Client: The target is isocitrate dehydrogenase (NADP(+)) from Enterobacteriaceae.

Target sequence: MESKVVVPAEGKKITLQNGKINVPHNPIIPFIEGDGIGVDVTPAMLKVVDAAVEKAYKGERKISWMEIYTGEKSTHVYGQDVWLPAETLDLIRDYRVAIKGH

Starting nanobody: EVQLVESGGGVVQPGRSLRLSCAASGFKGSPFVLHWVRQAPGKGLEWIGNITQKNTLKYNPSLKSLVTISRDDSTNTLYLQMNSLRAEDTAIYYCARVDKAPARDFDGVIFISWGKGTLVTVSS

Consultant: All structures and binding outcomes here are computer predictions, not measurements.

Client: Numbering sequentially along each chain, what does I112L in the binder's CDR3 loop do?

Consultant: This design is expected to be a much weaker binder than the start. I112 rests against the target's helical residues L89, I92 and R93, and with leucine the binder cannot be placed reliably. The two side chains are equal in size, so branching probably matters here.

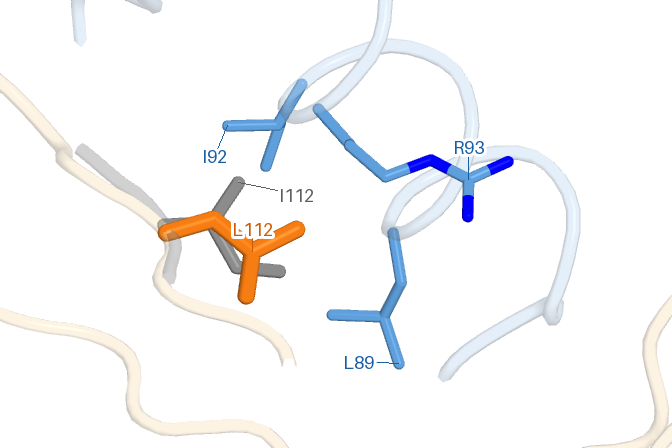
I112L beside target L89, I92 and R93, with the old side chain gray, the new one orange and target residues blue. Dashes in these pictures mark polar contacts in a single prediction; some don't hold up in repeat predictions, and the text doesn't count them.

Client: What about F106Y, also in CDR3?

Consultant: A much weaker binder is predicted. F106 sits among the target's L46, V49 and I99, with a backbone hydrogen bond to target H102. Tyrosine leaves the binding mode uncertain, perhaps because its hydroxyl suits that nonpolar patch poorly.

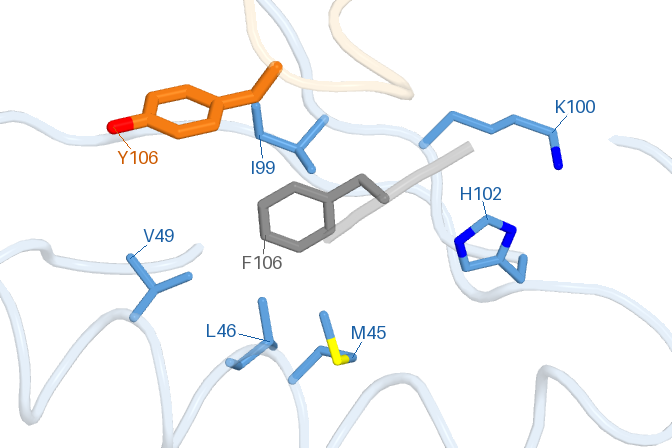
F106Y laid onto the earlier pose, with target L46, V49, I99 and H102.

Client: And D105L, next door?

Consultant: It is expected to bind about as well, so the start remains the running best. Aspartate and leucine both touch the target's helical M45, and making that contact more hydrophobic brings no evident gain.

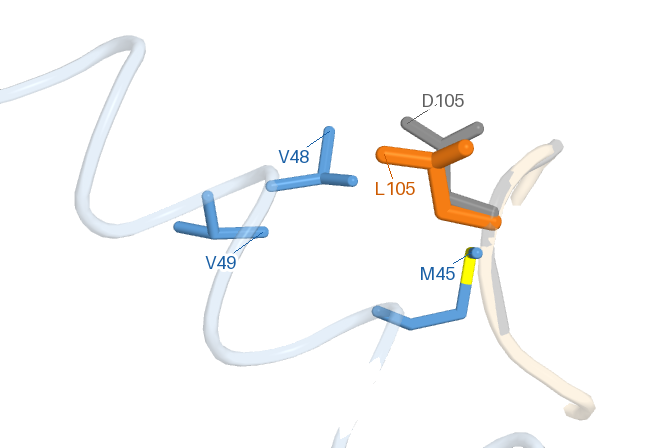
D105L with target M45, V48 and V49.

Client: How does I110T, further along CDR3, fare?

Consultant: It is expected to be a far weaker binder. I110 contacts target I92, A98 and K100, and its backbone hydrogen-bonds to that of A98, in a strand. Threonine yields no dependable complex. It keeps isoleucine's branching but is smaller and polar, which suggests that this position needs nonpolar bulk.

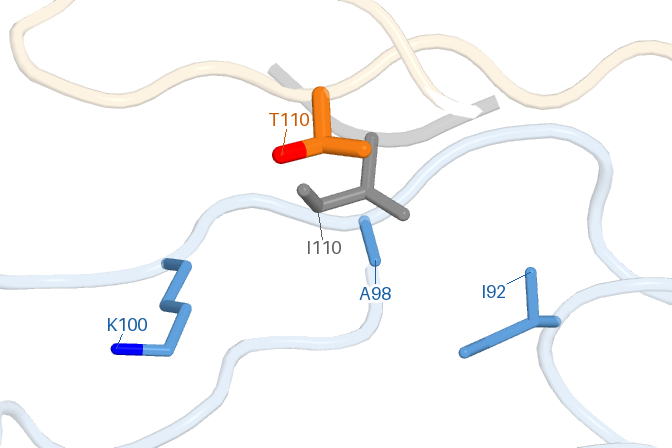
I110T with target I92, A98 and K100.

Client: What happens with D105N?

Consultant: This one is expected to be a stronger binder and becomes the running best. Asparagine touches target M45 as aspartate does, so that contact doesn't explain the gain. Shedding the charge while staying small and polar may help, since leucine also sheds it without benefit.

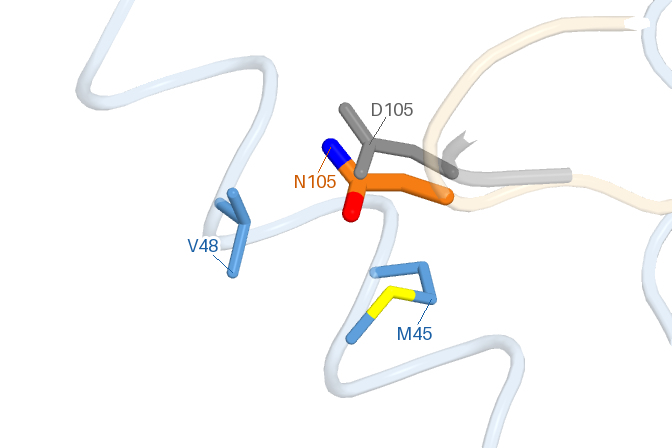
D105N with target M45 and V48.

Client: With N105 carried forward, what does D107L in CDR3 do?

Consultant: The prediction is a weaker binder than the running best. D107 lies against target K100 and H102, forming a salt bridge and a backbone hydrogen bond with K100. Leucine gives these up and meets target M45 and I99 instead. The binder's F106 shifts too, leaving target L46, V49 and I99 for V41 and a backbone bond with H102. Aspartate seems to hold this stretch of loop in position.

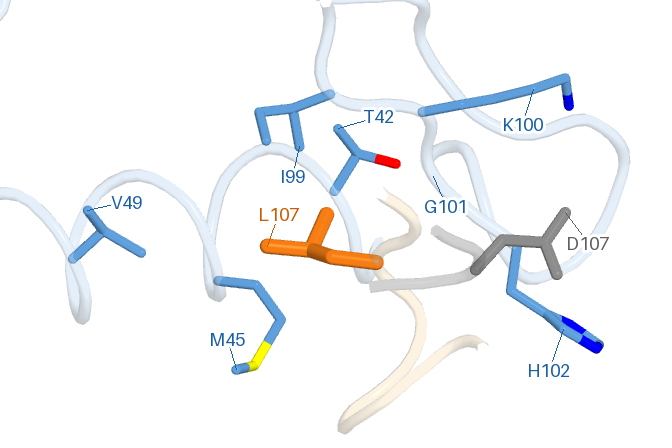
D107L with target M45, I99, K100 and H102.

Client: How about F106G?

Consultant: That is expected to give a much weaker binder. In the running best, F106 nestles against target M45, L46, V49 and I99. Glycine removes the ring, probably a hydrophobic anchor, and no trustworthy placement emerges.

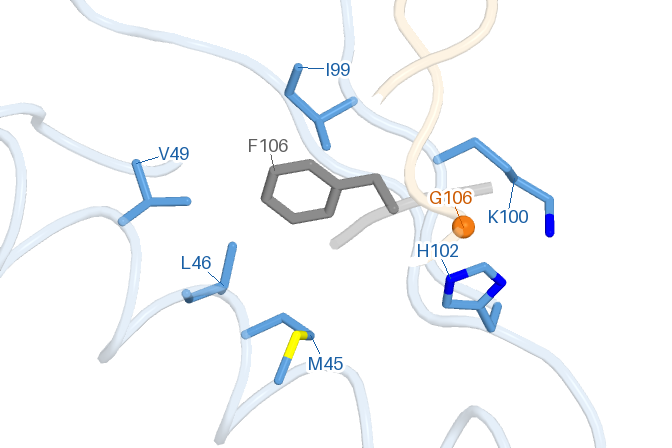
F106G laid onto the earlier pose, with target M45, L46, V49 and I99.

Client: And F106N?

Consultant: Again a far weaker binder is expected, with no settled binding mode. A small polar amide is presumably a poor substitute for the ring among the target's nonpolar side chains.

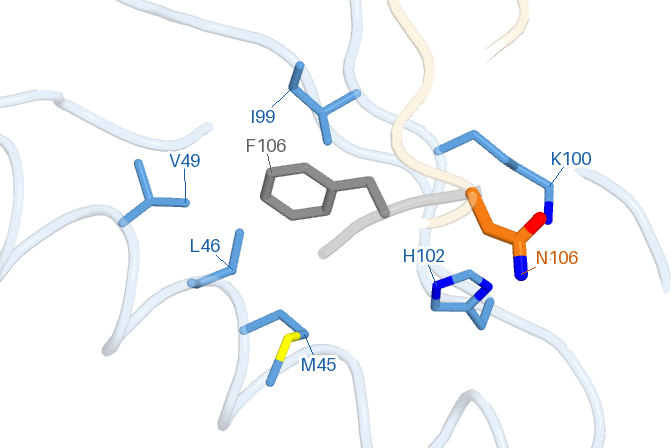
F106N laid onto the earlier pose, with target M45, L46, V49 and I99.

Client: What does F106Y do now that N105 is present?

Consultant: It is predicted to make a much weaker binder here too, and the complex is again uncertain. The same result in both backgrounds suggests that an aromatic ring isn't enough: the hydroxyl may lack room or a hydrogen-bond partner.

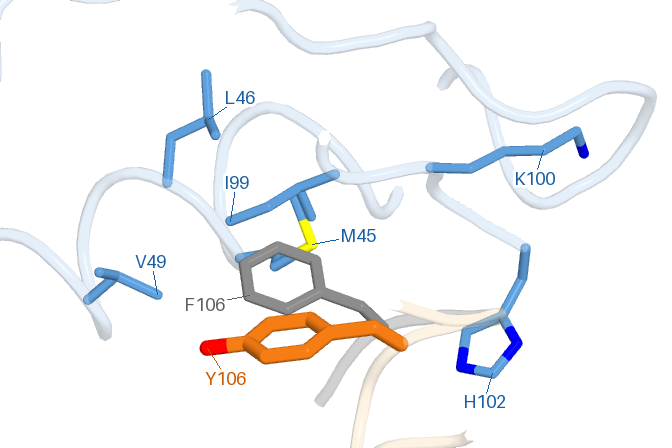
F106Y with target M45, L46, V49 and I99.

Client: What comes of I112F?

Consultant: A far weaker binder is expected. Isoleucine's fit against target L89, I92 and R93 gives way to an unreliable placement. Leucine and phenylalanine are both nonpolar, so this helix appears to select for shape as well.

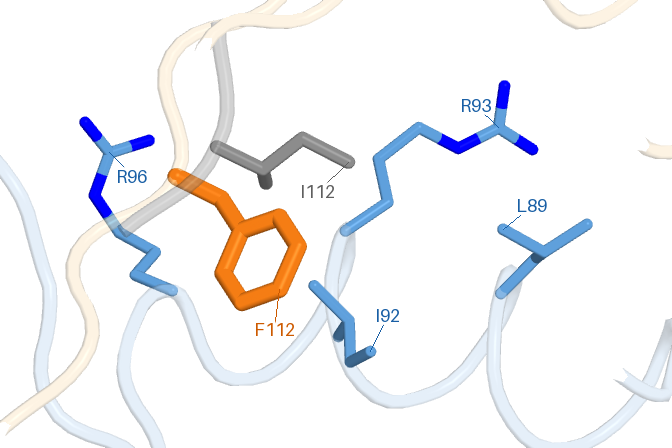
I112F with target L89, I92, R93 and R96.

Client: How does D107I compare with the running best?

Consultant: It is expected to be a much weaker binder. Isoleucine cannot form aspartate's salt bridge with target K100, and no convincing complex results. Its branching next to the backbone may also hamper the loop more than leucine's shape does.

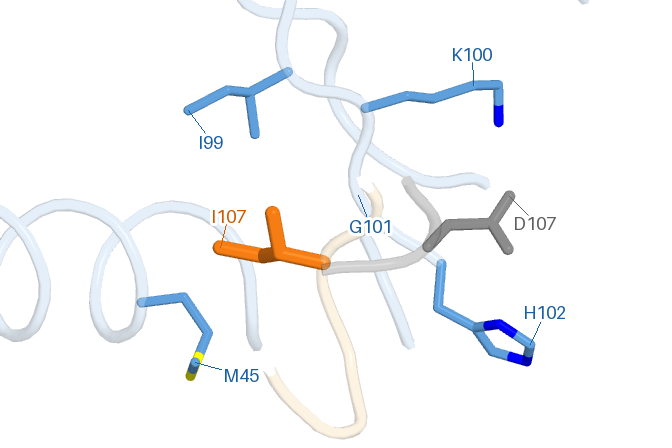
D107I with target M45, I99, K100 and H102.

Client: What about V109G, in the same loop?

Consultant: The design is predicted to be a far weaker binder. V109 leans on target I99, between binder residues whose backbones bond to the target strand. With glycine the docking is uncertain, plausibly because it removes that side-chain contact and loosens the backbone.

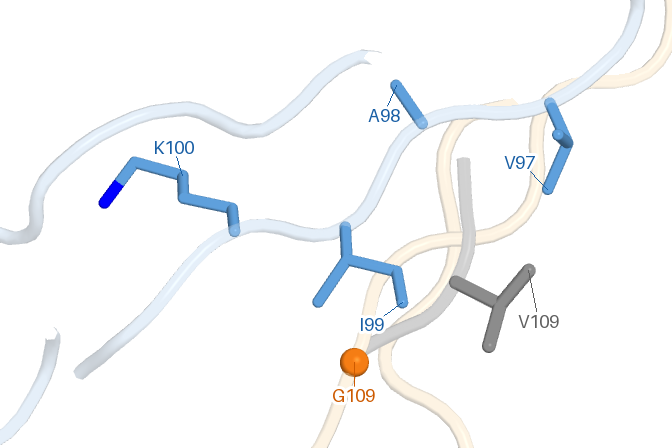
V109G with target V97, A98, I99 and K100.

Client: And D107Q?

Consultant: A weaker binder is expected. Glutamine still touches target K100 and keeps the backbone bond, but loses the salt bridge and the contact with target H102. The binder's F106 also parts from target M45. Polarity alone apparently cannot replace the negative charge.

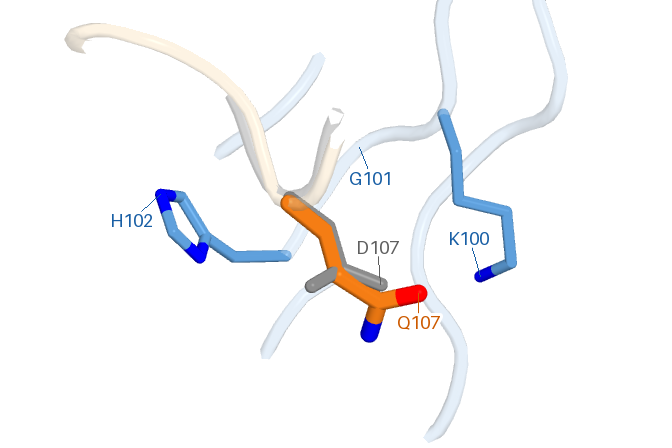
D107Q with target K100, G101 and H102.

Client: What does I110L do?

Consultant: It is expected to make a much stronger binder, and D105N/I110L becomes the running best. Leucine keeps the backbone bond to target A98 and the contact with K100, but lacks isoleucine's close packing with I92 and A98. The contacts don't explain the gain, though branching further from the backbone may let the loop sit more comfortably.

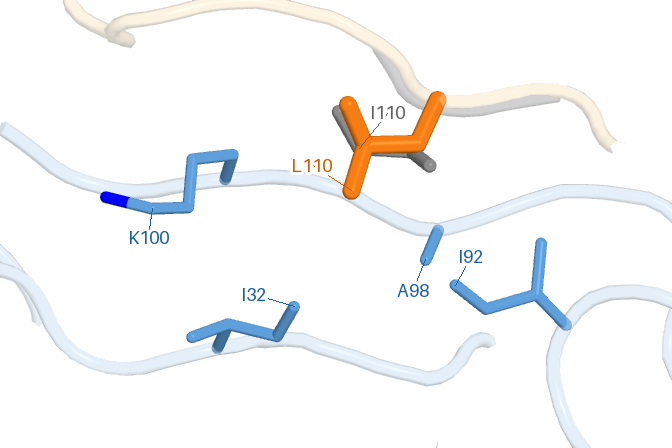
I110L with target I32, I92, A98 and K100.

Client: On top of D105N/I110L, how does D107H fare?

Consultant: The prediction is a weaker binder. Like glutamine, histidine retains the backbone bond and contact with target K100, while losing the salt bridge and the contact with target H102. That again points to the value of aspartate's charge.

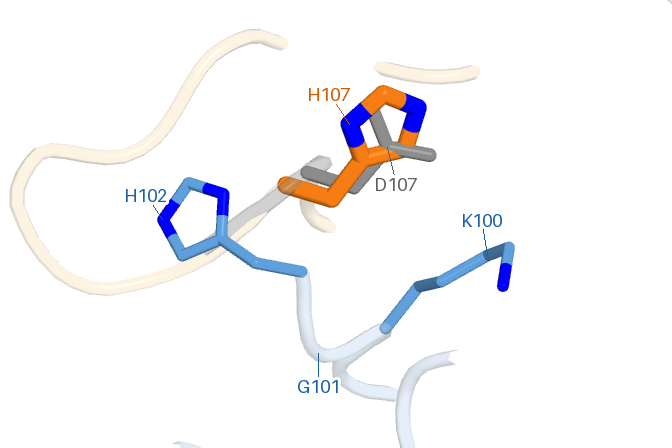
D107H with target K100, G101 and H102.

Client: And D107F?

Consultant: This is expected to be a much weaker binder. The ring lies on target M45 and I99, and aspartate's links to K100 and H102 disappear. The binder's N105 loses target M45, while its F106 trades target L46 and V49 for V41 and a backbone-to-backbone bond with H102. As with leucine, a hydrophobic residue here seems to compete for F106's patch.

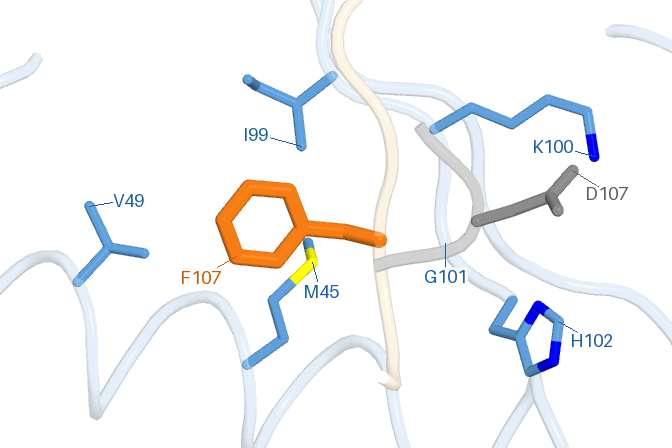
D107F with target M45, V49, I99, K100 and H102.

Client: What happens with L110F?

Consultant: A far weaker binder than the running best is predicted. Phenylalanine keeps the backbone bond to target A98 and the contact with K100, so the contacts offer no explanation. The ring may be too bulky or rigid for this spot.

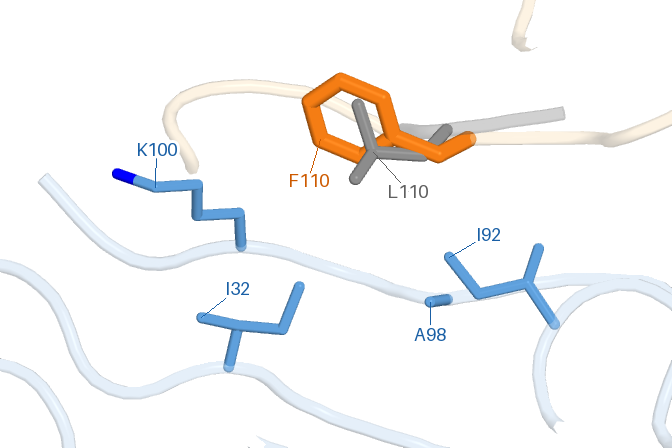
L110F with target I32, I92, A98 and K100.

Client: How about F106L?

Consultant: It is expected to be a much weaker binder. F106 touches target M45, L46, V49 and I99 and has a backbone hydrogen bond to H102, whereas leucine gives no reliable arrangement. Although nonpolar, it probably cannot fill the space as the flat ring does.

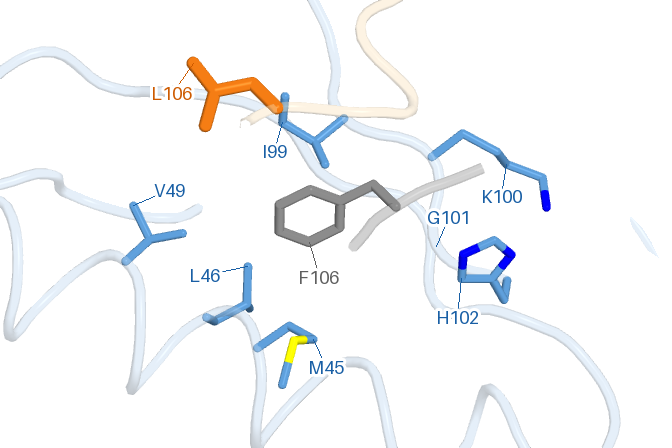
F106L laid onto the earlier pose, with target M45, L46, V49, I99 and H102.

Client: Which design comes out best overall?

Consultant: D105N/I110L, which is expected to be a much stronger binder than the start and has a confidently modelled interface.

Its sequence: EVQLVESGGGVVQPGRSLRLSCAASGFKGSPFVLHWVRQAPGKGLEWIGNITQKNTLKYNPSLKSLVTISRDDSTNTLYLQMNSLRAEDTAIYYCARVDKAPARNFDGVLFISWGKGTLVTVSS

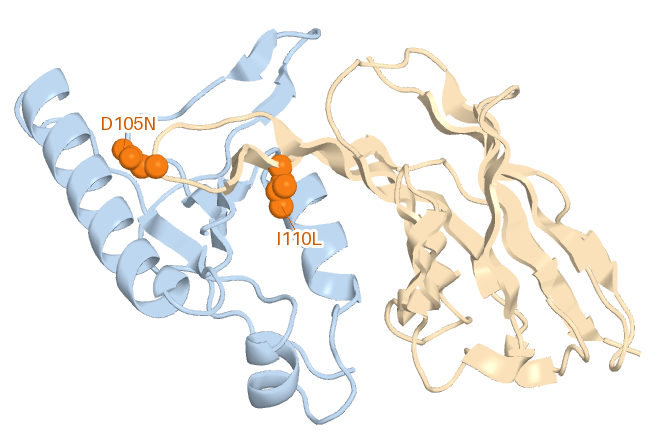
The whole final complex, with the target pale blue, the binder pale orange and the D105N/I110L side chains as orange spheres.

Client: What does this target want from a binder?

Consultant: The predictions favor a CDR3 that runs along the target's A98 to K100 strand, held by backbone hydrogen bonds from binder positions 107, 108 and 110. The binder's H35, L45, W47, P61, F111 and W114 also touch the target, but their preferences are untested.

For side chains, the predictions favor phenylalanine at 106 against the target's M45, L46, V49 and I99, and aspartate at 107 to pair with target K100. They prefer valine to glycine at 109, leucine at 110, and isoleucine at 112 against the target helix. Position 105 is more forgiving, with asparagine the best of those tried.

They disfavor replacing the aspartate at 107, putting polar or smaller residues at 106, and using threonine or phenylalanine in place of leucine at 110. Even similar side chains need judging site by site: swapping isoleucine for leucine is predicted to strengthen binding greatly at 110 and weaken it greatly at 112.